The binder covers a set of strands and their adjoining loops on a DUF3757 domain-containing protein from Pseudomonas, a surface that mixes nonpolar and charged side chains. All structures and outcomes described here are computed rather than measured, and real binding may differ.

Target sequence: MTIKVLFAGMALLTVANIAHAEMATCPAVSSIKATPYTDPDLPPDFNQGFKYEAPGPGGQMWEGQSTATSETYLEPKYNLMLVSAEMIHGKILCSYGGTTQRENAEPVNNVSKPYVQLGLRFNNPKAATGTAWNETSCGNQGGAVSIDASQCTFEYQP

Starting minibinder, 80 residues: MTEVEKEFFSMFTPEEVEALREHGLSVEKLIRLAKKQIKKLFGELDPDDPIPREVIDRQEEEFMRMIKAFAARLAREKRQ

Co-folded model of the target and the binder:
């Protein structure tokens, strides 16, 4: 059993927090909104793209971005779908892939089938709870097949 | 061009590589920028909680797509 900093805290929280823990999943693609965004950490010619947000549990927003692009990855032609979730460094990363990413996993930009992928982050989850988790990873790590968000549930504390 | 530079730019045309160099974007600068983006997303690396290789690979792929698109635009503009 790999227990991060929270193991002793889990014992205390079990006494104090059982009534308040809630379950969550990665957001549906239909709930994701994109807005133009200039990333201050990138050189000027790379820094134009989009910030992506979705409502998350406890009032926290899921967040992600794309850069150096004039189109959102939400354009219908990409057919974005959830592929995996990872629990990394106190965050959940939900990974979404377009059709080309899911079919070929090839990074090369194909004009007729553009390769796109999007990550959304949620901070401070408690524990992975869905049955498709293998340690800190859930779903198809290679990204070839989409998954149902309900397979990768996690706990959080509002 | 060194062997490292040849590998890094293996999917780029000579015109794209030259355009990046003229713009001041060396391989060293590009690698530093990529590392900064990883740190922004995930914070300091923790050897007891490593980032899965597949996650890192996806981030590197996005970064390389960004650079390739920019280099291609620069190269196209120079031909005009």
């Amino acid at each position: 059993m790999t227990i991060k900093v929270l193991f002793a805290g889990m014992a205390l929280l079990t006494v104090a927090n059982i009534a308040h823990a809630e379950m969550a999943t990665c957001p549906a693609v239909s709930s994701i909104k994109a807005t133009p965004y200039t990333d201050p950490d990138l050189p000027p010619d790379f820094n134009q793209g989009f910030k992506y947000e979705a409502p998350g549990p406890g009032g926290q927003m899921w967040e992600g971005q794309s850069t150096a692009t004039s189109e959102t990855y939400l354009e219908p032609k990409y057919n974005l779908m959830l592929v995996s979730a990872e629990m990394i460094h106190g965050k959940i990363l939900c990974s979404y892939g377009g059709t080309t990413q899911r079919e070929n996993a090839e990074p090369v930009n194909n004009v007729s089938k553009p390769y796109v992928q999007l990550g959304l982050r949620f901070n401070n989850p408690k524990a992975a709870t869905g049955t498709a988790w293998n340690e800190t990873s859930c779903g198809n790590q290679g990204g070839a097949v989409s998954i149902d968000a309900s397979q990768c549930t996690f706990e959080y504390q509002p | 061009m060194t062997e490292v530079e040849k590998e890094f730019f293996s999917m780029f045309t000579p015109e794209e590589v030259e355009a990046l160099r003229e713009h001041g974007l060396s391989v060293e600068k590009l690698i530093r920028l990529a590392k900064k983006q990883i740190k922004k997303l995930f914070g300091e690396l923790d050897p007891d909680d490593p980032i899965p290789r597949e996650v890192i690979d996806r981030q590197e792929e996005e970064f390389m797509r960004m650079i390739k698109a920019f280099a291609a635009r620069l190269a196209r503009e120079k031909r005009q």

At the start, the binder's Leu25, Leu33, Met66, Ile67 and Phe70 surround Phe46 in a target loop. Binder Phe42, Ile51 and Val55 rest against Ile88 on a target strand. Salt bridges join binder Lys40 to target Asp39 and Asp41, and binder Arg58 to target Glu86. Each candidate carries swaps in the binder and is compared with the working design, the best so far.

## Candidate 1: Glu54

Leucine in place of Glu54 leaves predicted affinity about unchanged. On helix 4, the glutamate only grazes target Gln141, whereas leucine lies against it. The added contact with this polar residue appears to be worth little, and the starting design stays.

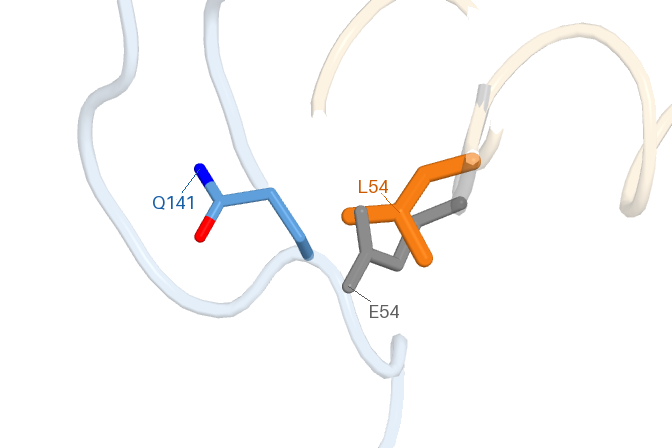
Leucine (new side chain, orange) in place of Glu54 (old, gray), with target Gln141 (blue). These views use one predicted model apiece and draw its polar contacts as dashes; only those that persist from model to model count as bonds in the text.

## Candidate 2: Gln37 and Lys40

With lysine in place of Gln37 and arginine in place of Lys40, the binder is predicted to hold the target about as firmly. On helix 3, position 37 loses its contact with target Leu42. Arginine preserves the salt bridges to target Asp39 and Asp41 and adds a backbone hydrogen bond to target Arg121, and the pose shifts. Neither swap is kept.

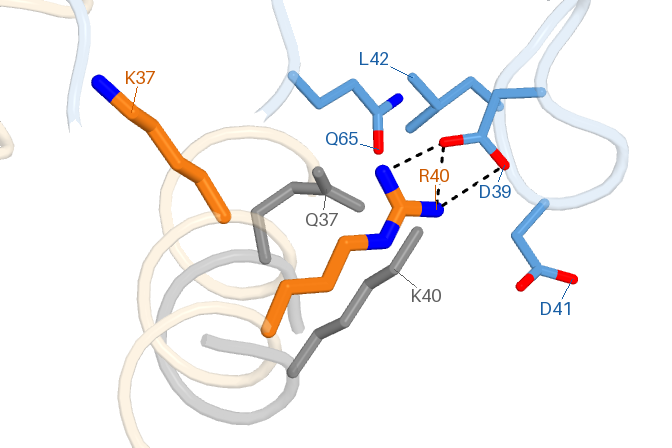
Lysine in place of Gln37 and arginine in place of Lys40, with target Asp39, Asp41 and Leu42.

## Candidate 3: Leu41 and Arg58

For the candidate with glutamine in place of Leu41 and asparagine in place of Arg58, modelled binding is much the same. Glutamine, on helix 3, stays against target Arg121 and adds a backbone hydrogen bond to it. The shorter, neutral asparagine on helix 4 still bonds to target Gln141 but loses the links to target Glu86 and Gln117. Gains may offset losses, and both swaps are dropped.

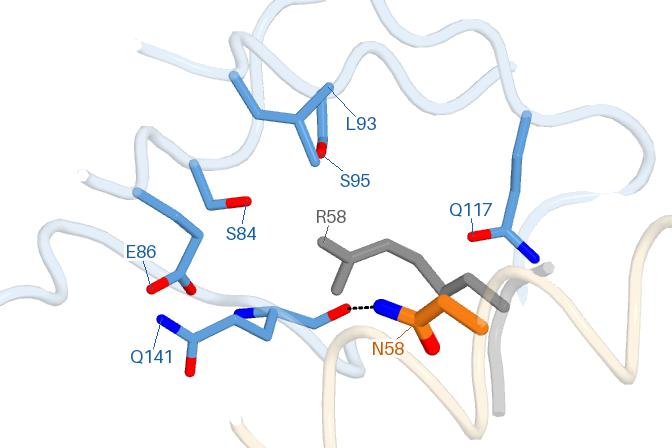
Asparagine in place of Arg58, with target Glu86, Gln117 and Gln141.

## Candidate 4: Leu41

With aspartate in place of Leu41, the binder is expected to hold on about as tightly as the working design. Aspartate retains leucine's contact with target Arg121 and adds a salt bridge, whose benefit may be spent on stripping water from the charges. Leucine stays.

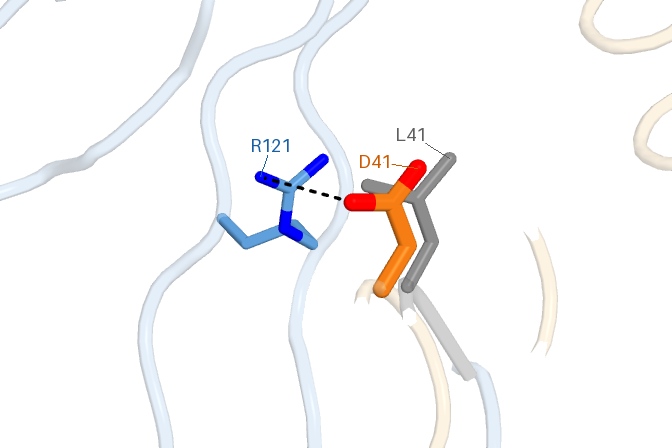
Aspartate in place of Leu41, with target Arg121.

## Candidate 5: Lys36 and Leu41

Given methionine in place of Lys36 and phenylalanine in place of Leu41, the binder is predicted to engage the target much as before. Methionine, on helix 3, lies against target Asp41 and Leu42, where lysine only brushes the aspartate. Phenylalanine trades target Arg121 for target Leu93 and Gly119. The extra nonpolar surface brings no evident advantage and is not retained.

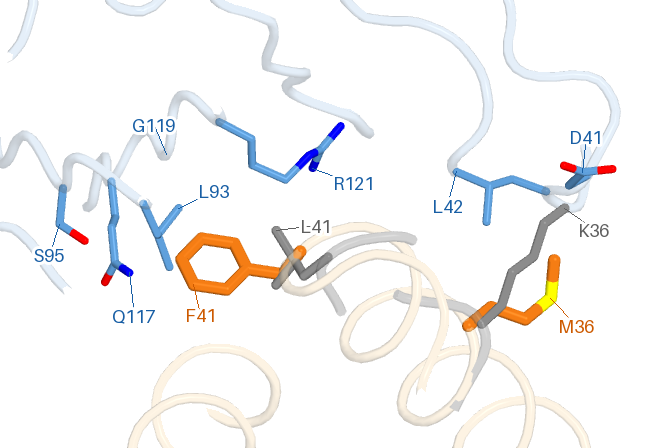
Methionine in place of Lys36 and phenylalanine in place of Leu41, with target Asp41, Leu42, Leu93 and Gly119, the old binder overlaid on the new pose.

## Candidate 6: Leu33

The binder takes arginine in place of Leu33, and predicted binding is impaired. This helix 3 leucine nestles against target Leu42, Pro43 and Phe46, while the arginine cannot be placed with confidence. A charged group probably suits this nonpolar patch poorly, and leucine remains.

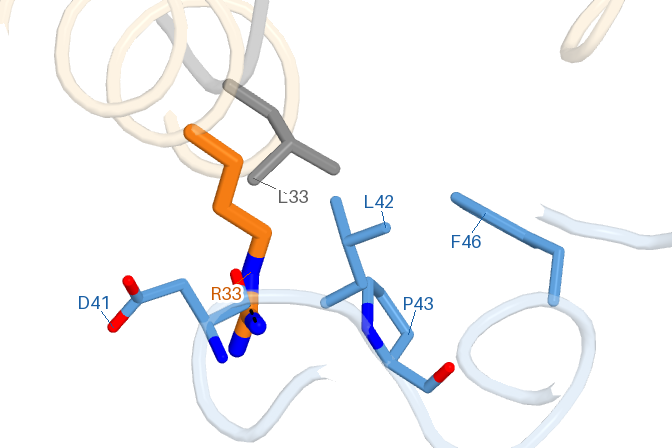
Arginine in place of Leu33, with target Leu42, Pro43 and Phe46.

## Candidate 7: Phe70

Tryptophan in place of Phe70 has little effect on computed affinity. The larger ring on helix 4 still meets target Phe46 and exchanges target Asp45 for Ala68. New contacts elsewhere, with target Lys91 and Val108, yield no net gain, and the swap is set aside.

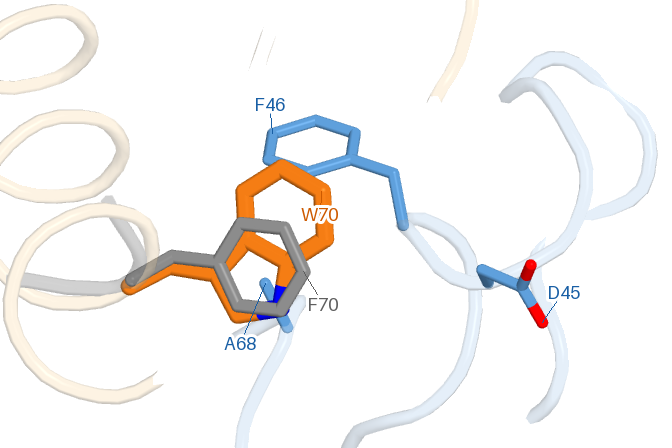
Tryptophan in place of Phe70, with target Asp45, Phe46 and Ala68, the old binder overlaid on the new pose.

## Candidate 8: Leu41 and Arg65

With lysine in place of both Leu41 and Arg65, the modelled hold is about as firm. Binder Lys41 merely skims target Lys91, Leu93 and Arg121, perhaps held off by like charges. On helix 4, Lys65 touches target Pro107 and Tyr115 but lacks arginine's hydrogen bond to the tyrosine's backbone. The starting design remains the working design.

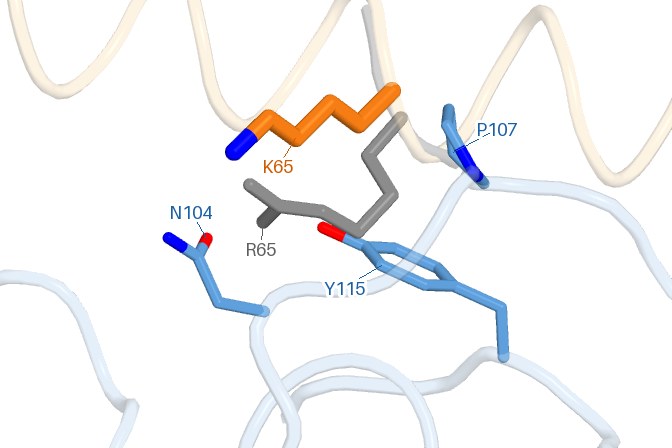
Lysine in place of Arg65, with target Pro107 and Tyr115, the old binder overlaid on the new pose.

## Candidate 9: Phe70

The candidate with valine in place of Phe70 is predicted to bind far better. Valine touches target Asp45 and Phe46, just as phenylalanine does. The gains lie elsewhere: binder Leu30, Glu62 and Met66 now rest against target Phe46, Tyr73 and Thr67, respectively. A compact nonpolar side chain may let the helices settle more closely than either aromatic residue allows. This becomes the working design.

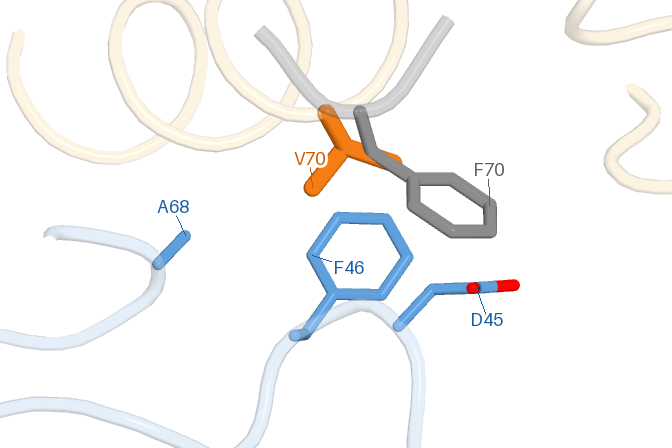
Valine in place of Phe70, with target Asp45, Phe46 and Ala68.

## Candidate 10: Leu41

With aspartate in place of Leu41, the expected hold is about as tight as that of the new working design. Leucine here only grazes target Lys91 and Arg121, while aspartate forms a salt bridge with the latter. Binder Ile51 loses contact with target Ile88, possibly cancelling the gain. The swap is dropped.

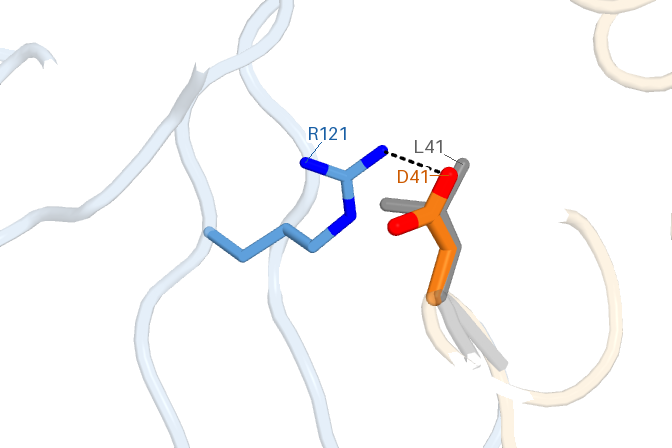
Aspartate in place of Leu41, with target Arg121.

## Candidate 11: Asp49

Given glutamine in place of Asp49, the binder is predicted to bind much as before. This loop position stops resting against target His89 but keeps its backbone hydrogen bond to it, a bond that needs no particular side chain. Aspartate stays.

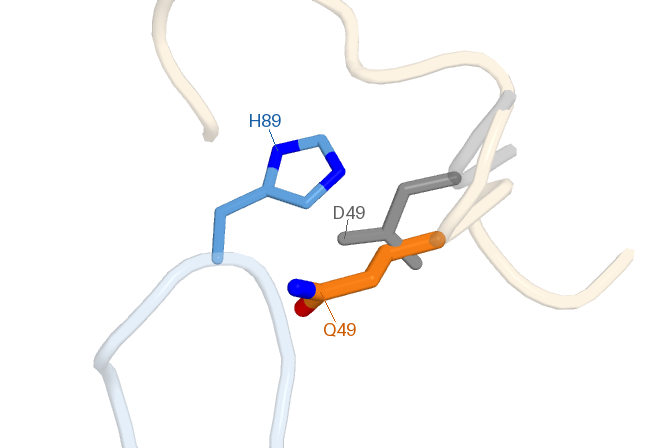
Glutamine in place of Asp49, with target His89.

## Candidate 12: Ile51 and Val70

The binder takes tyrosine in place of Ile51 and asparagine in place of Val70, and computed binding weakens. Tyrosine retains the loop's contacts with target Ile88 and His89. Asparagine hydrogen-bonds to the backbone of target Asp45 and touches target Phe46 and Ala68. The pose shifts, and despite some new contacts, binder Phe42 leaves target Ile88. A polar amide beside target Phe46 or added bulk near Ile88 could be responsible, but the effects cannot be separated. Neither swap is kept.

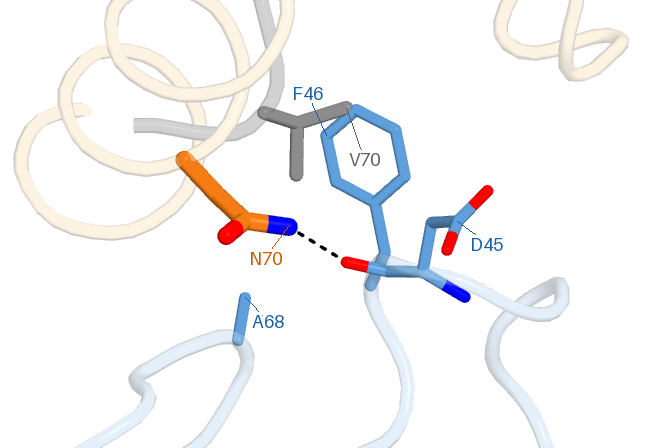
Asparagine in place of Val70, with target Asp45, Phe46 and Ala68.

## Candidate 13: Arg73

Lysine in place of Arg73 keeps predicted affinity roughly level. The helix 4 arginine makes a salt bridge and a hydrogen bond with target Asp45, whereas lysine finds no lasting partner. In the shifted pose binder His23 bonds to that aspartate, which may compensate. Arginine stays.

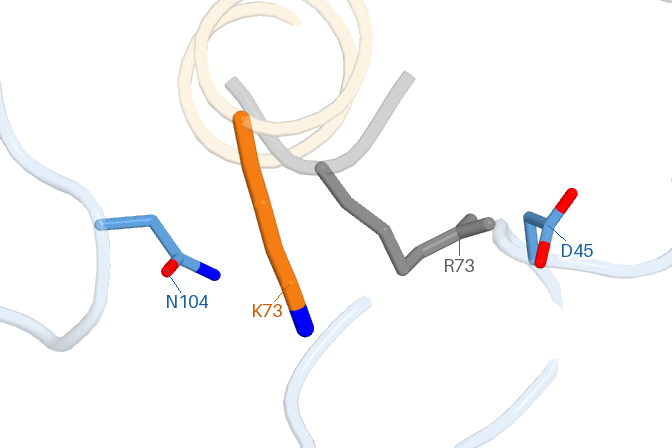
Lysine in place of Arg73, with target Asp45 and Asn104.

## Candidate 14: Leu25 and Leu30

With valine in place of Leu25 and tyrosine in place of Leu30, the modelled grip is about as firm. Both leucines touch target Phe46. The loop valine still does, but the helix 3 tyrosine makes no consistent contact, suggesting that this position's contribution is dispensable. The working design is unchanged.

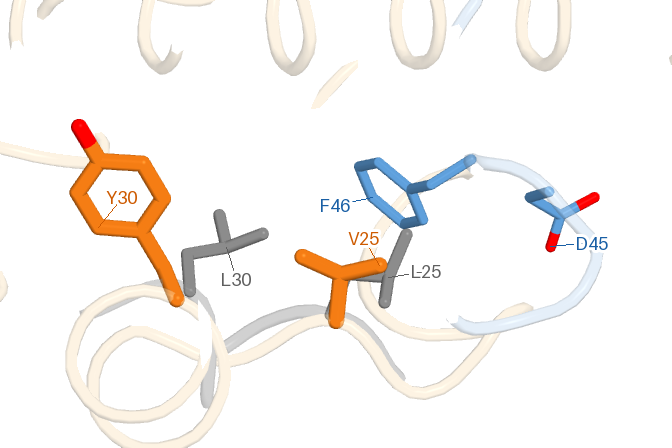
Valine in place of Leu25 and tyrosine in place of Leu30, with target Asp45 and Phe46.

## Candidate 15: Ala19 and Met66

The candidate with valine in place of Ala19 and arginine in place of Met66 is predicted to bind better. Valine reaches target Phe46 from helix 2, where alanine has no stable contact. On helix 4, methionine lies against target Phe46, Thr67 and Ala68; arginine instead rests on target Ser66 and hydrogen-bonds to both the backbone and side chain of Thr67.

The pose shifts, adding contacts from binder Leu20 and His23 and removing some from Leu30, Leu33 and Phe42. The same exchange occurs in candidate 13, so the gain probably involves the new side chains, though neither can be credited alone. Both are carried forward.

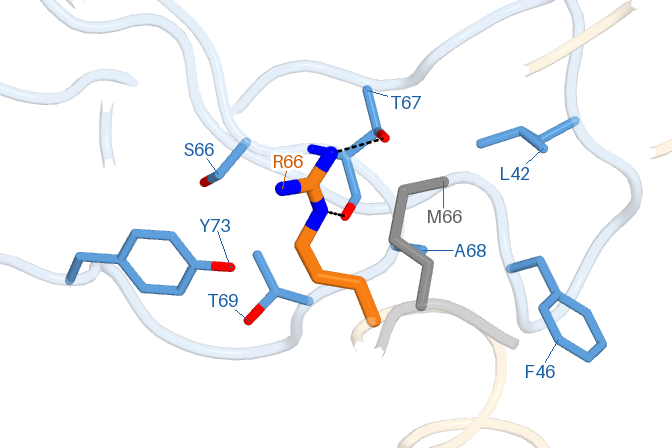
Arginine in place of Met66, with target Phe46, Ser66, Thr67 and Ala68.

## Candidate 16: Leu41

With aspartate in place of Leu41, the binder is expected to hold on about as tightly as the updated working design. The position keeps its backbone hydrogen bond to target Arg121 and gains a salt bridge, but gives up contact with target Leu93. The trade appears even, and leucine stays.

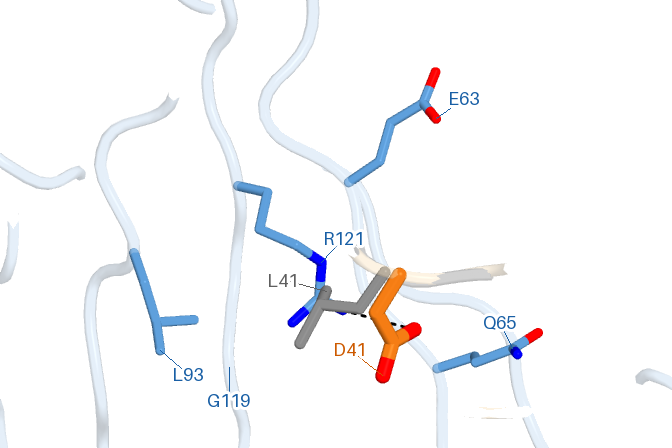
Aspartate in place of Leu41, with target Leu93 and Arg121.

## Candidate 17: Ser10

Given glutamate in place of Ser10, the binder is predicted to bind about as readily. Neither residue in this binder loop keeps any contact with the target, which fits the lack of effect. The swap is not adopted.

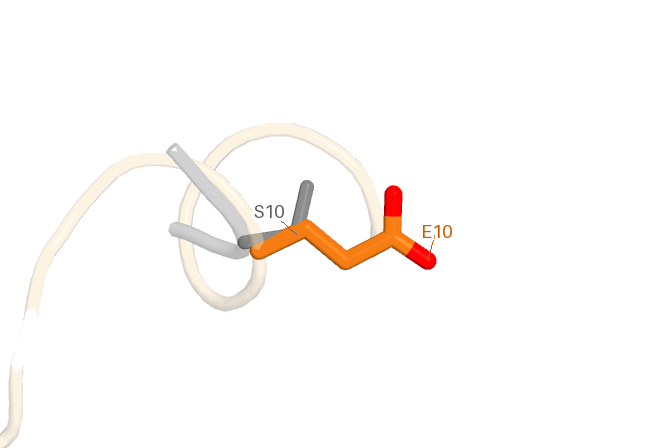
Glutamate in place of Ser10, with no target residue near enough to show.

## What the predictions favor

The best design overall is candidate 15, which is predicted to bind far better than the start and has a confidently modelled interface. It carries valine in place of Ala19, arginine in place of Met66 and valine in place of Phe70.

Final sequence: MTEVEKEFFSMFTPEEVEVLREHGLSVEKLIRLAKKQIKKLFGELDPDDPIPREVIDRQEEEFMRRIKAVAARLAREKRQ

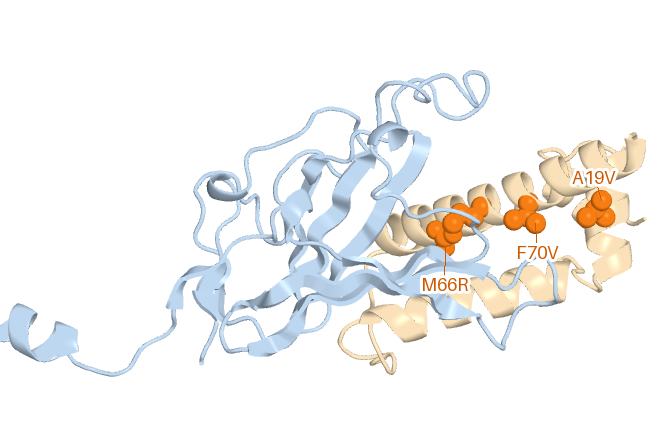
The final complex, with the target pale blue, the binder pale orange and side chains that differ from the start as orange spheres.

The predictions favor a largely nonpolar enclosure for target Phe46, built from binder Val19, Leu20, His23, Leu25, Ile67, Val70 and Leu74. The clearest preference is for a small nonpolar side chain at position 70. Binder Leu33 covers target Leu42, while binder Phe42, Ile51 and Val55 form a second nonpolar cluster on target Ile88.

Polar contacts complete the interface. Binder Lys36 and Lys40 offer positive charge to the target's acidic loop, and binder Arg58, Glu61 and Glu62 pair with target Glu86, Lys113 and Tyr73, respectively. A long hydrogen-bond donor at binder position 66, reaching target Thr67, is favored at least in combination with Val19.

On the binder, the predictions argue against arginine at position 33, bulky aromatics at 70, and tyrosine at 51 combined with asparagine at 70. Position 41 tolerates varied chemistry, but adding a salt bridge from there to target Arg121 brings no predicted gain.